# Substitutions in an antibody Fv against XC_4246

The binder covers a surface of UPF0225 protein XC_4246, from Xanthomonas campestris pv. campestris, that runs from a helical patch across a loop to strands bearing both acidic and basic residues. The light chain (LC) lies mainly over the helices, the heavy chain (HC) over the strands, and they share the loop. All structures and outcomes here are computed predictions, not laboratory measurements.

Target sequence: MSPSTPTDPCPCGRAAGYAQCCGQYHAGAAAPDAETLMRARYSAYVRRNVDYLLASWHPSTRPAELALDEGGRTTWLGLNVQRAIATGADTAEVVFLARYRIGGGSAVRMTEHSRFVREDGHWYYLDAR

Starting Fv: VH: QVQLVQSGAEVKKPGASVKVSCKASGYTFTSYPIHWVRQAPGQGLEWMGRIITDSGNTKYAPRLQDRVTMTRDTSTSTVYMELSSLRSEDTAVYYCARPKVRGPWYWGQGTTVTVSS VL: DVVMTQSPLSLPVTLGQPASISCKSSQSLTRGSRYTFLNWFQQRPGQSPRRLIYWASNRASGVPDRFSGSGSGTDFTLKISRVEAEDVGVYYCMQALGAPLTFGQGTRLEIK

Modelled complex:
């Protein structure tokens, strides 16, 4: 028996439609934990949501320019969250694997160990280890 | 409860170096970068750079990158800013700061460095 | 580097009257449609700077509601609806889009 897929599945891989999943965070709701923020940021890369990526990025580490997929050649193939670790009351880390392809090229696997901090009830991406 | 406490005032001659310390308390030191900002007498604020306290990775203002070095000691929760080849225009109050996205920044009390012959 | 230009550089104001400070950036501080990465700081005489406004228009906690910020893109304004004696000091805009972080020259607010 194959599970049904929502009409607009969330890119992050959770079993919900985008609007009820990462879409709520892109619309302004605070992510409840670092893993959810990381998933929302992955979905923002898929949807080219520059607003969310920059606003969820701590200003100490935010790049001056955020170059997203010029010409739309990136196809995102999936996200696998491997570990989510609380490192303090307001700090956390997430290890994940993202897969993508550029043009007709081979799939690329990107593993990242990302750091996150919470300030005033909001989680922010800091950097990768 | 977050505090940034800096070392005391320094008087230096041109060509020397100065190393200012900033000791952090009240939070997890390695989880937040520290920035340095300076202010010459009667002048505005100038961002000098920041250090990622976990890794030690730095980013410096291009105007200063050849003369500034930022380091940290995680065992004492302390960040250092060293400025070499001092000139009279480096006379300033030097601040360390921990930025926040939505709230007020946390600032050290400032360290006066005077460069004079 | 993003250049931040303030005007006026000196602003004498009568107590109880409004004040307005302009800041212009050399490039847009808005990258999408919602967020503008512009801060306003106040520095009272002899003190460390204090952030008043983040994201162009949001008051930081503890900042009186007589302070307001507005603007997007490259043009920004800080307003004080009724100047009080404790508002004397220098006001700086700063871009926080990314490093190097850059400040305006400052606007010195004085009571005349």
């Amino acid at each position: 028996m194959s599970p049904s897929t929502p009409t607009d599945p969330c890119p992050c891989g959770r079993a919900a439609g985008y609007a009820q999943c990462c879409g709520q965070y892109h619309a302004g709701a605070a992510a409840p934990d670092a893993e959810t923020l990381m998933r929302a940021r992955y979905s923002a890369y898929v949807r080219r949501n520059v607003d969310y990526l920059l606003a969820s990025w701590h200003p100490s580490t935010r790049p001056a320019e955020l170059a997203l997929d010029e010409g739309g050649r990136t196809t995102w193939l999936g996200l696998n969250v491997q570990r989510a670790i609380a490192t303090g009351a307001d700090t956390a880390e997430v290890v994940f694997l993202a897969r993508y392809r550029i043009g007709g090229g081979s799939a690329v696997r990107m593993t990242e160990h990302s750091r996150f901090v919470r300030e005033d009830g909001h989680w922010y991406y800091l950097d990768a280890r | 409860q977050v505090q940034l406490v800096q070392s005391g005032a320094e008087v230096k001659k041109p060509g020397a170096s100065v190393k200012v310390s900033c000791k952090a308390s009240g939070y997890t030191f390695t989880s937040y970068p520290i920035h340095w900002v300076r202010q010459a007498p009667g002048q505005g604020l100038e961002w000098m750079g920041r250090i990622i306290t976990d890794s030690g990775n730095t980013k410096y203002a291009p105007r200063l990158q050849d003369r500034v070095t930022m380091t940290r000691d995680t065992s004492t929760s302390t960040v250092y800013m060293e400025l070499s080849s001092l000139r009279s225009e480096d006379t300033a109050v030097y601040y360390c700061a921990r930025p926040k996205v939505r709230g007020p920044w946390y600032w050290g009390q400032g360290t006066t460095v005077t460069v004079s012959s | 580097d993003v250049v931040m230009t303030q005007s006026p550089l000196s602003l004498p104001v009568t107590l109880g009257q409004p004040a307005s400070i302009s800041c212009k950036s050399s490039q847009s501080l808005t990258r999408g449609s919602r967020y503008t990465f512009l801060n306003w700081f106040q520095q009272r005489p002899g003190q460390s700077p204090r952030r008043l406004i983040y994201w162009a228009s949001n008051r930081a906690s503890g900042v009186p509601d007589r302070f307001s910020g507005s603007g997007s893109g490259t043009d920004f304004t800080l307003k004080i609806s009724r100047v009080e004696a404790e508002d004397v000091g220098v006001y700086y805009c700063m871009q926080a889009l990314g490093a190097p972080l850059t400040f305006g020259q400052g606007t010195r607010l004085e009571i005349k």

Numbering is sequential along each chain, and residues without HC or LC belong to the target. Each mutant is made from and compared with the reference, the best design so far.

## LC Phe37Tyr

LC Phe37, in CDR-L1, rests against Leu54, Ala55 and Arg62. With tyrosine there, the modelled interface deteriorates sharply. No reliable pose emerges, so contacts cannot explain the hydroxyl's cost.

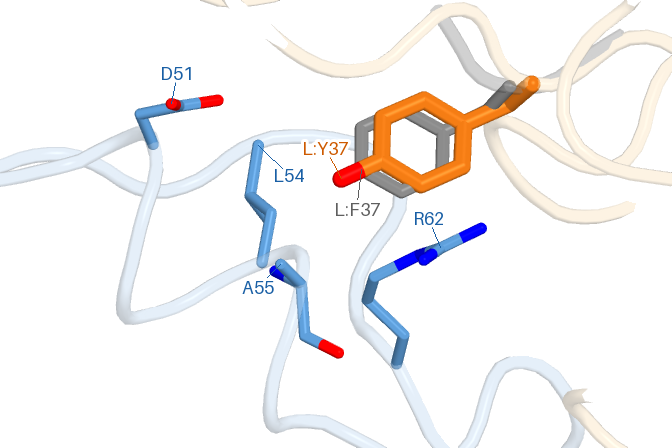
LC Phe37Tyr near Leu54, Ala55 and Arg62, with the old side chain gray, the new orange and target residues blue. These views use one predicted model apiece and draw its polar contacts as dashes; some don't hold up in repeat predictions, and the text doesn't count them.

## HC His35Arg, LC Arg31Ile and LC Leu97Trp

HC His35 hydrogen-bonds to Ser60, LC Arg31 lies against Leu54, and LC Leu97 grazes Leu54 and Arg62 to Ala64. The modelled interface deteriorates severely, leaving the Fv's placement uncertain. Two larger side chains may crowd the loop.

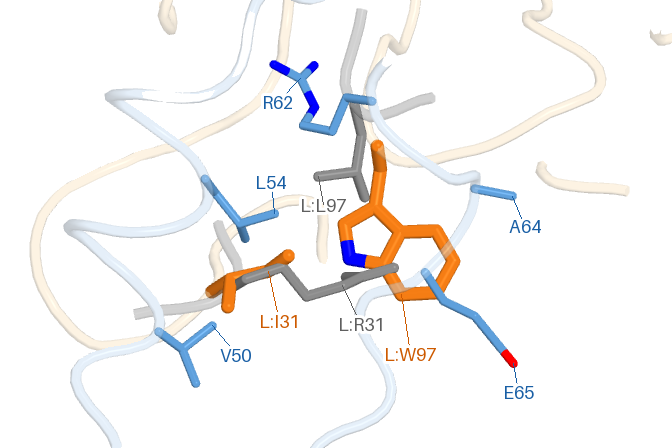
LC Arg31Ile and LC Leu97Trp near Leu54, Arg62 and Ala64.

## HC Lys100Arg, HC Gly103Asn and LC Phe37Tyr

In CDR-H3, HC Lys100 touches Glu119 and pairs with Asp120, which also bonds to the HC Gly103 backbone. LC Phe37 sits on the helical patch. The modelled interface improves, and this mutant becomes the reference.

HC Asn103 hydrogen-bonds to Asp120 and LC Tyr37 to the Ala55 backbone, while HC Arg100 makes only glancing contacts. Since the tyrosine alone was harmful, the HC pair probably compensates.

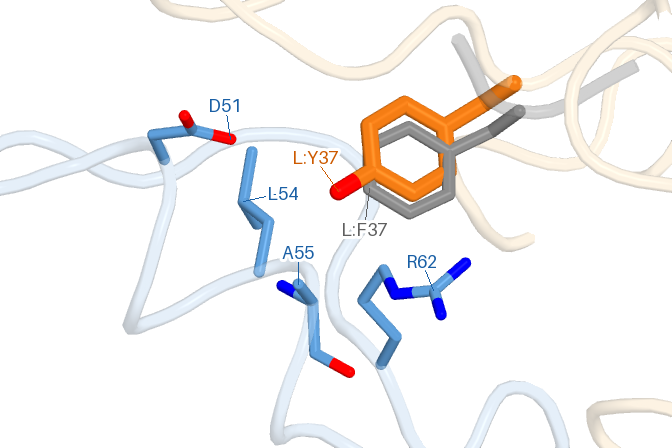
LC Phe37Tyr beside Leu54, Ala55 and Arg62.

## HC His35Asn, HC Ile52Leu and HC Arg100Phe

HC His35 bonds to the Ser60 backbone, while HC Ile52 and HC Arg100 only brush the target. The result is a large deterioration of the modelled interface. HC Asn35 still reaches Ser60 and HC Leu52 meets Asp127, but HC Asn103 loses its Asp120 bond. HC Phe100 lies against Glu119, plausibly a poor partner for a nonpolar ring.

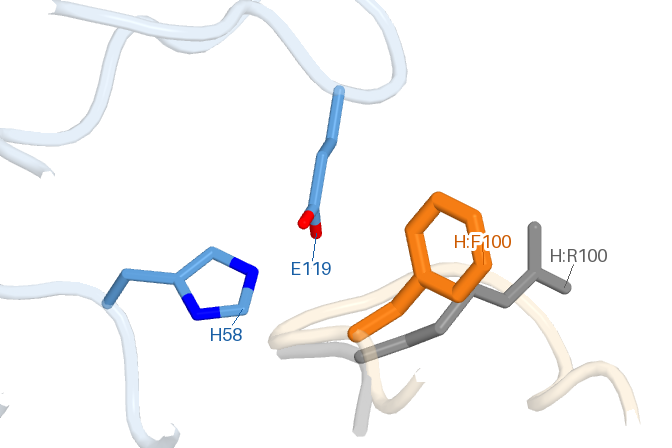
HC Arg100Phe with His58 and Glu119.

## HC Val101Pro, LC Ala96Asp and LC Leu101Phe

HC Val101 contacts His58, Pro59 and Tyr124, its backbone bonding to Glu119. In CDR-L3, the LC Ala96 backbone bonds to Arg62, and LC Leu101 has no consistent partner. The modelled interface improves, so all three substitutions carry forward.

HC Pro101 trades the Glu119 bond for packing, LC Phe101 reaches Pro59, and LC Asp96 keeps the Arg62 bond. Loop stiffening, added packing and charge complementarity could each contribute.

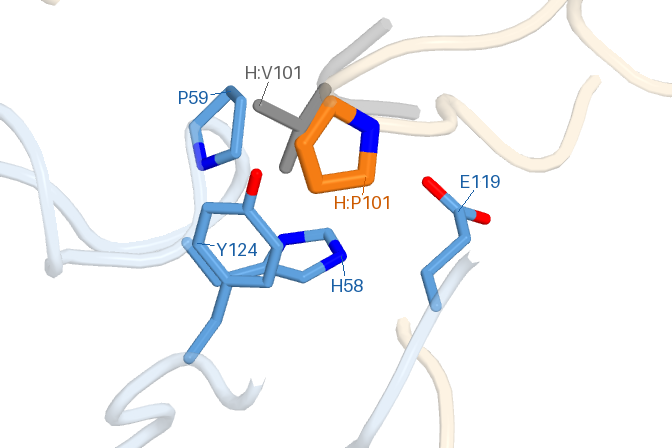
HC Val101Pro among His58, Pro59, Glu119 and Tyr124.

## HC Pro33Ile, HC Pro101Val and LC Arg34Gly

HC Pro33 touches Ser60 and Leu126, HC Pro101 sits by Pro59 and Tyr124, and LC Arg34 bonds to the His26 and Ala27 backbones. Here the modelled interface deteriorates. HC Val101 regains the Glu119 bond, but HC Ile33 loses Leu126 and LC Gly34 disengages. Greater loop flexibility may add to these losses.

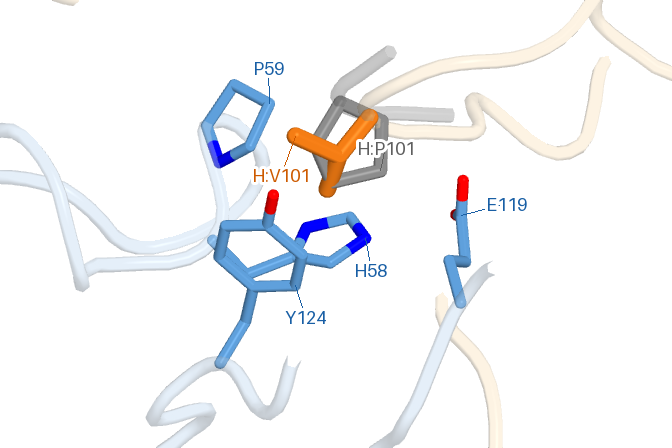
HC Pro101Val with His58, Pro59, Glu119 and Tyr124.

## LC Tyr37Phe

LC Tyr37 contacts Leu54 and Arg62 and bonds to the Ala55 backbone. Removing its hydroxyl improves the modelled interface, giving a new reference. LC Phe37 packs against Ala55, and across the site HC Ser31 meets Thr91, HC Tyr32 bonds to Arg118 and HC Arg98 pairs with Glu119. The plain ring seems to seat the whole Fv better.

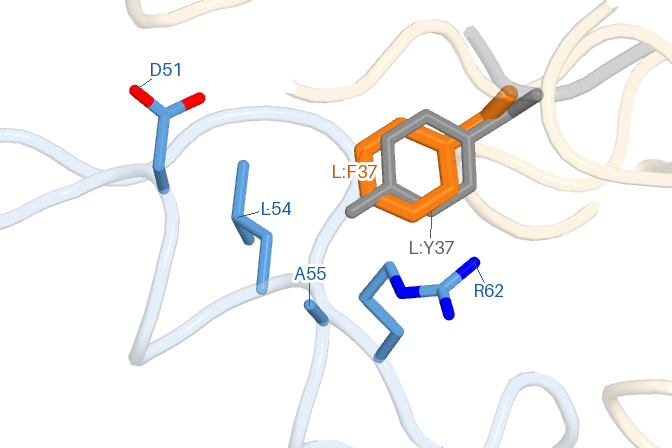
LC Tyr37Phe beside Leu54, Ala55 and Arg62.

## HC Thr30Trp, HC Pro101Val and HC Asn103Tyr

The HC Thr30 backbone bonds to Arg115, HC Pro101 contacts Pro59, Glu119 and Tyr124, and HC Asn103 bonds to Asp120. The modelled interface deteriorates. The new residues keep those partners, but CDR-H1 loses contacts with Thr91, Arg118 and Glu119, suggesting a shift on the strands.

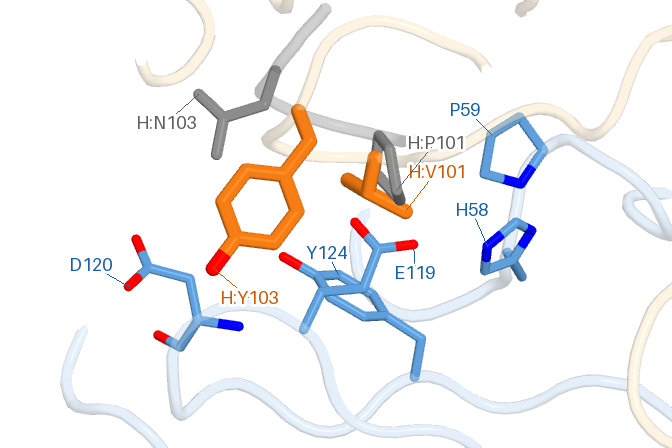
HC Pro101Val and HC Asn103Tyr near Pro59, Glu119 and Asp120.

## HC Arg98Lys, HC Arg100Glu and LC Trp55Gln

HC Arg98 and HC Arg100 form salt bridges with Glu119 and Asp120, respectively, and LC Trp55 covers Ala55. Replacing them makes the modelled interface deteriorate steeply. HC Lys98 and LC Gln55 hold no lasting contact, and HC Glu100 lies close to Glu119, where repulsion is likely.

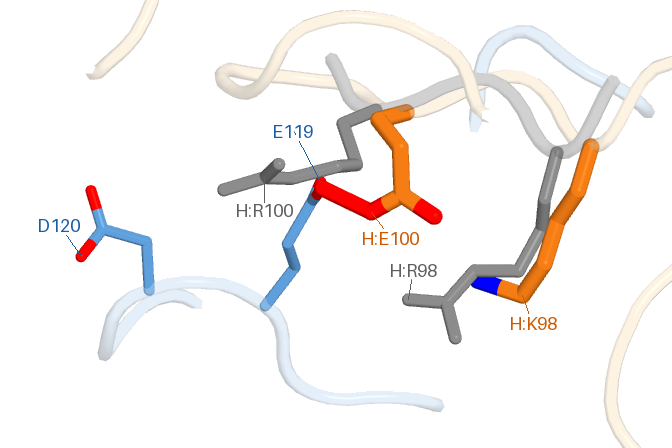
HC Arg100Glu and HC Arg98Lys with Glu119 and Asp120.

## HC Pro101Phe, HC Asn103Pro and LC Ala99Glu

HC Pro101 lies among Pro59, Glu119 and Tyr124, HC Asn103 bonds to Asp120, and LC Ala99 skims Arg62. The modelled interface deteriorates greatly. HC Phe101 extends to Ala55, HC Pro103 loses the Asp120 bond, and LC Glu99 finds no firm partner. CDR-H3 may be distorted.

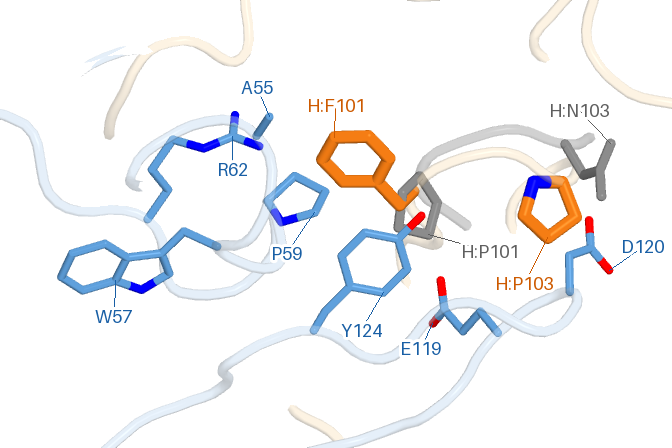
HC Pro101Phe and HC Asn103Pro near Ala55, Pro59 and Asp120.

## HC Tyr32Leu, HC Arg102Phe and HC Asn103Tyr

HC Tyr32 hydrogen-bonds to the Asp90 and Arg118 backbones, HC Arg102 to His122 and Tyr124, and HC Asn103 to Asp120. A severe deterioration of the modelled interface follows. The replacements still touch the target but make none of these bonds, for which packing apparently cannot compensate.

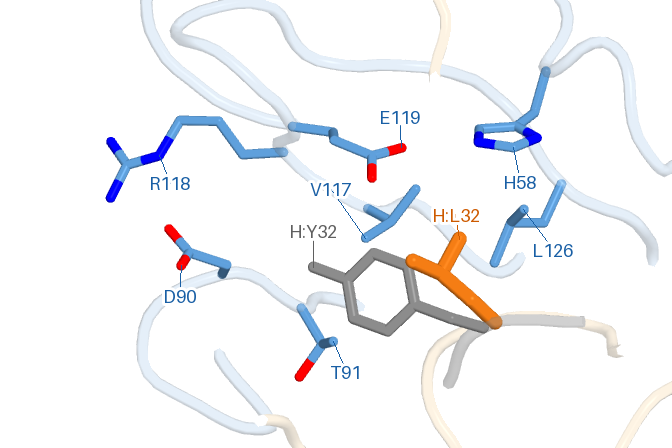
HC Tyr32Leu with His58, Asp90, Val117 and Arg118.

## HC Asp54Trp, LC Arg34Ser and LC Trp55His

HC Asp54, in CDR-H2, pairs with Arg115 and Arg129. LC Arg34 engages His26, Ala27 and Asp51, and LC Trp55 covers Ala55. The modelled interface deteriorates sharply. HC Trp54 packs broadly but forfeits both salt bridges, a likely cost, while LC Ser34 keeps only Asp51 and LC His55 loses contact.

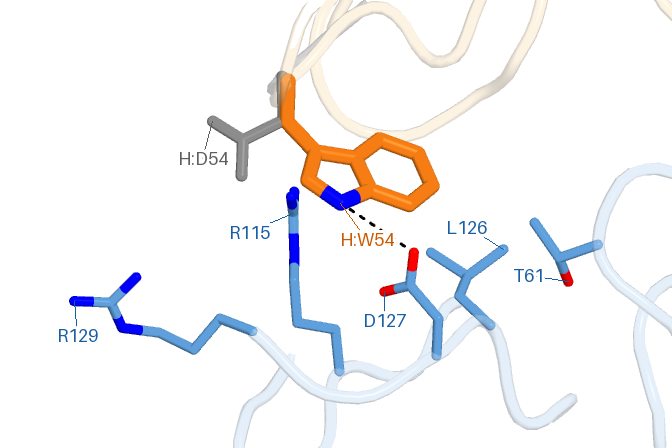
HC Asp54Trp near Arg115, Asp127 and Arg129.

## HC Ser31Leu, HC Pro101Val and LC Phe37Tyr

HC Ser31 touches Thr91, HC Pro101 sits by Pro59 and Tyr124, and LC Phe37 rests on the helical patch. Together the substitutions make the modelled interface deteriorate greatly. Local partners persist, but HC Tyr32 loses Arg118 and Glu119 and HC Pro33 loses Leu126, suggesting that CDR-H1 is displaced.

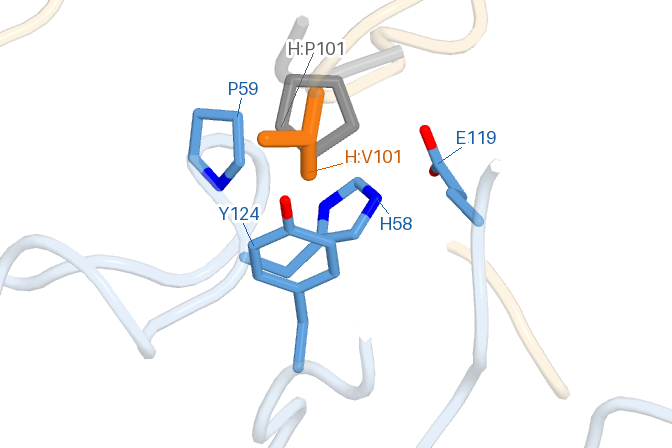
HC Pro101Val beside His58, Pro59, Glu119 and Tyr124.

## HC Ser31Leu, HC Pro104Arg and LC Phe37Tyr

HC Ser31 meets Thr91, HC Pro104 has no regular partner, and LC Phe37 contacts Leu54, Ala55 and Arg62. Again the modelled interface deteriorates severely. HC Arg104 gains nothing, HC Arg100 loses its salt bridge, and CDR-H1 releases Arg118 and Leu126. The substitutions shared with the previous mutant are plausible causes.

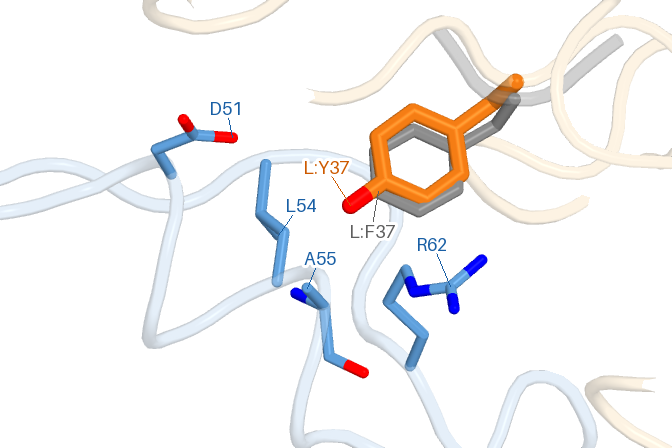
LC Phe37Tyr with Leu54, Ala55 and Arg62.

## HC Pro99Thr, LC Gln27Asn and LC Arg31Tyr

HC Pro99 and LC Gln27 only graze the target, whereas LC Arg31 touches Leu54, bonds to the Ala64 backbone and pairs with Glu65. The modelled interface deteriorates steeply. HC Thr99 stays peripheral and LC Asn27 disengages. LC Tyr31 reaches Val50 and Leu66 but gives up the salt bridge, which may matter more.

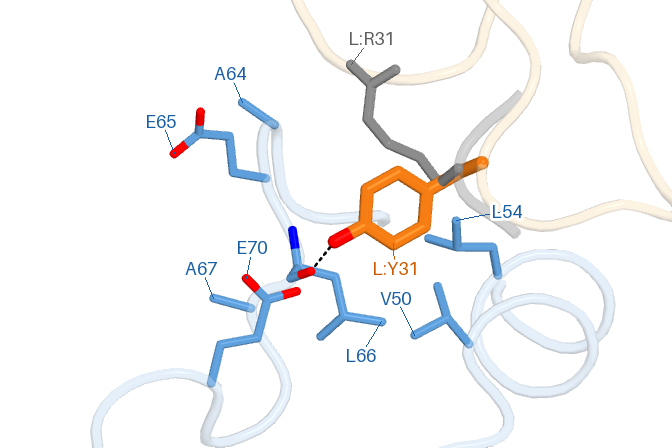
LC Arg31Tyr among Val50, Leu54, Glu65 and Leu66.

## LC Arg34Gly

LC Arg34 bonds to the His26 and Ala27 backbones and lies against Ala27 and Asp51. Without its side chain, the modelled interface deteriorates. Glycine keeps only a backbone bond to Asp51, so the arginine's reach probably secures this edge.

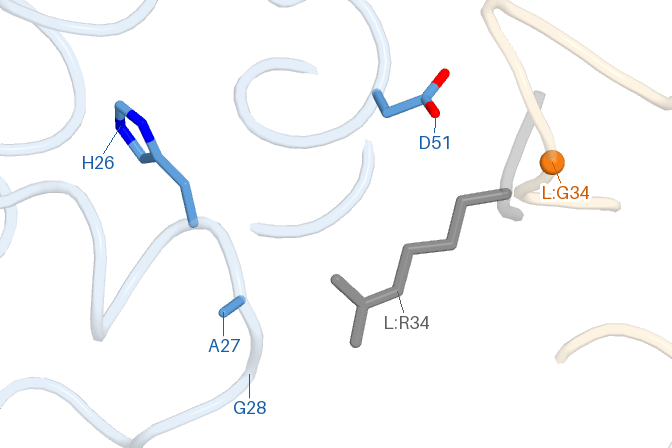
LC Arg34Gly near His26, Ala27 and Asp51.

## HC Tyr32Phe

HC Tyr32 contacts Thr91, Val117 and Glu119 and bonds to the Asp90 and Arg118 backbones. The modelled interface is essentially unchanged, and the reference keeps tyrosine. Phenylalanine loses both bonds but retains Val117 and Glu119, suggesting that the ring matters more than the hydroxyl.

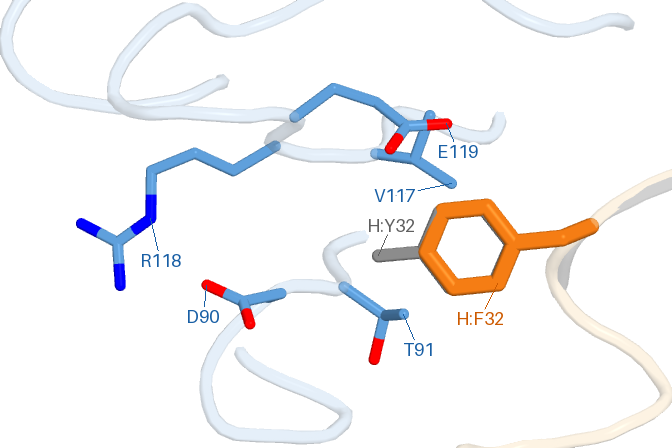
HC Tyr32Phe with Asp90, Val117, Arg118 and Glu119.

## LC Asp96Met

LC Asp96 touches Pro59 and holds Arg62 through a backbone bond and a salt bridge. With methionine, the modelled interface deteriorates. The packing and backbone bond survive, which points to the missing charge, although CDR-H1 also loses contacts.

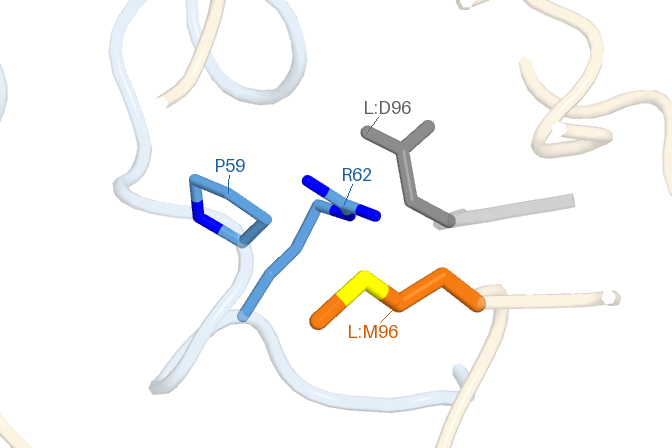
LC Asp96Met beside Pro59 and Arg62.

## HC Ser31Leu

HC Ser31 sits against Thr91. This single substitution makes the modelled interface deteriorate sharply. Leucine still touches Thr91, but its neighbours lose Arg118, Glu119 and Leu126. Its bulk probably shifts CDR-H1, which could also explain both earlier mutants containing it.

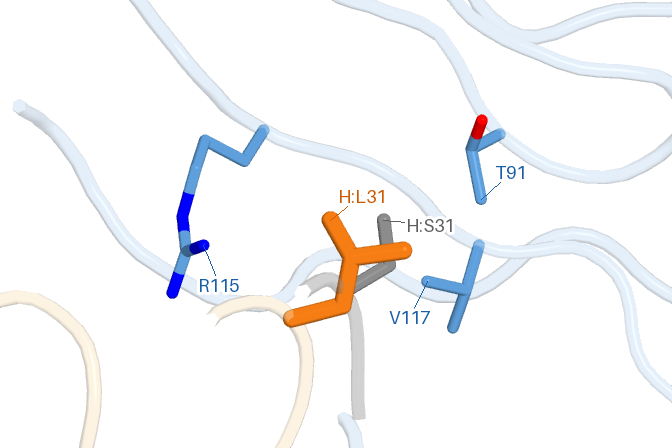
HC Ser31Leu near Thr91, Arg115 and Val117.

## What this target wants from a binder

The best design is the reference established by LC Tyr37Phe, and its modelled interface is greatly improved over the start. It carries HC Lys100Arg, HC Val101Pro, HC Gly103Asn, LC Ala96Asp and LC Leu101Phe.

Final Fv: VH: QVQLVQSGAEVKKPGASVKVSCKASGYTFTSYPIHWVRQAPGQGLEWMGRIITDSGNTKYAPRLQDRVTMTRDTSTSTVYMELSSLRSEDTAVYYCARPRPRNPWYWGQGTTVTVSS VL: DVVMTQSPLSLPVTLGQPASISCKSSQSLTRGSRYTFLNWFQQRPGQSPRRLIYWASNRASGVPDRFSGSGSGTDFTLKISRVEAEDVGVYYCMQDLGAPFTFGQGTRLEIK

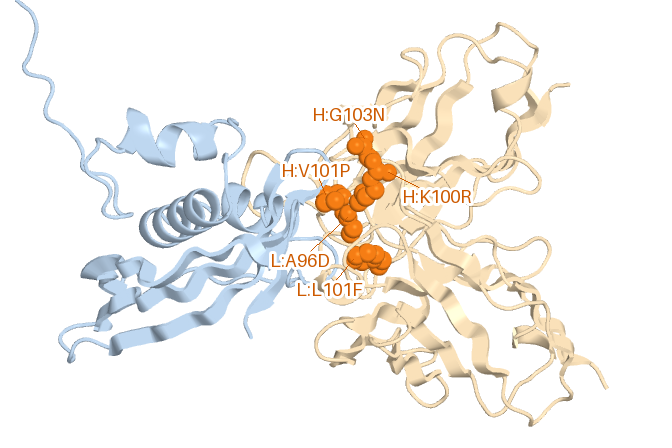
The final complex, with the target pale blue, the binder pale orange and side chains differing from the start as orange spheres.

On the evidence of single substitutions, the predictions favor a small residue at HC 31, phenylalanine at LC 37, arginine at LC 34 and an acid at LC 96 facing Arg62. Either tyrosine or phenylalanine serves at HC 32.

Combined substitutions give less certain guidance. They favor complementary charges: HC Asp54 against Arg115 and Arg129, HC Arg98 and HC Arg100 against Glu119 and Asp120, and LC Arg31 against Glu65. They also support hydrogen bonding from HC Arg102 and HC Asn103, and nonpolar packing from HC Pro101 and LC Phe101 on Pro59 and from LC Trp55 on Ala55.

The predictions disfavor bulk at HC 31, a hydroxyl at LC 37, an acid beside Glu119, and exchanging salt bridges for hydrophobic packing.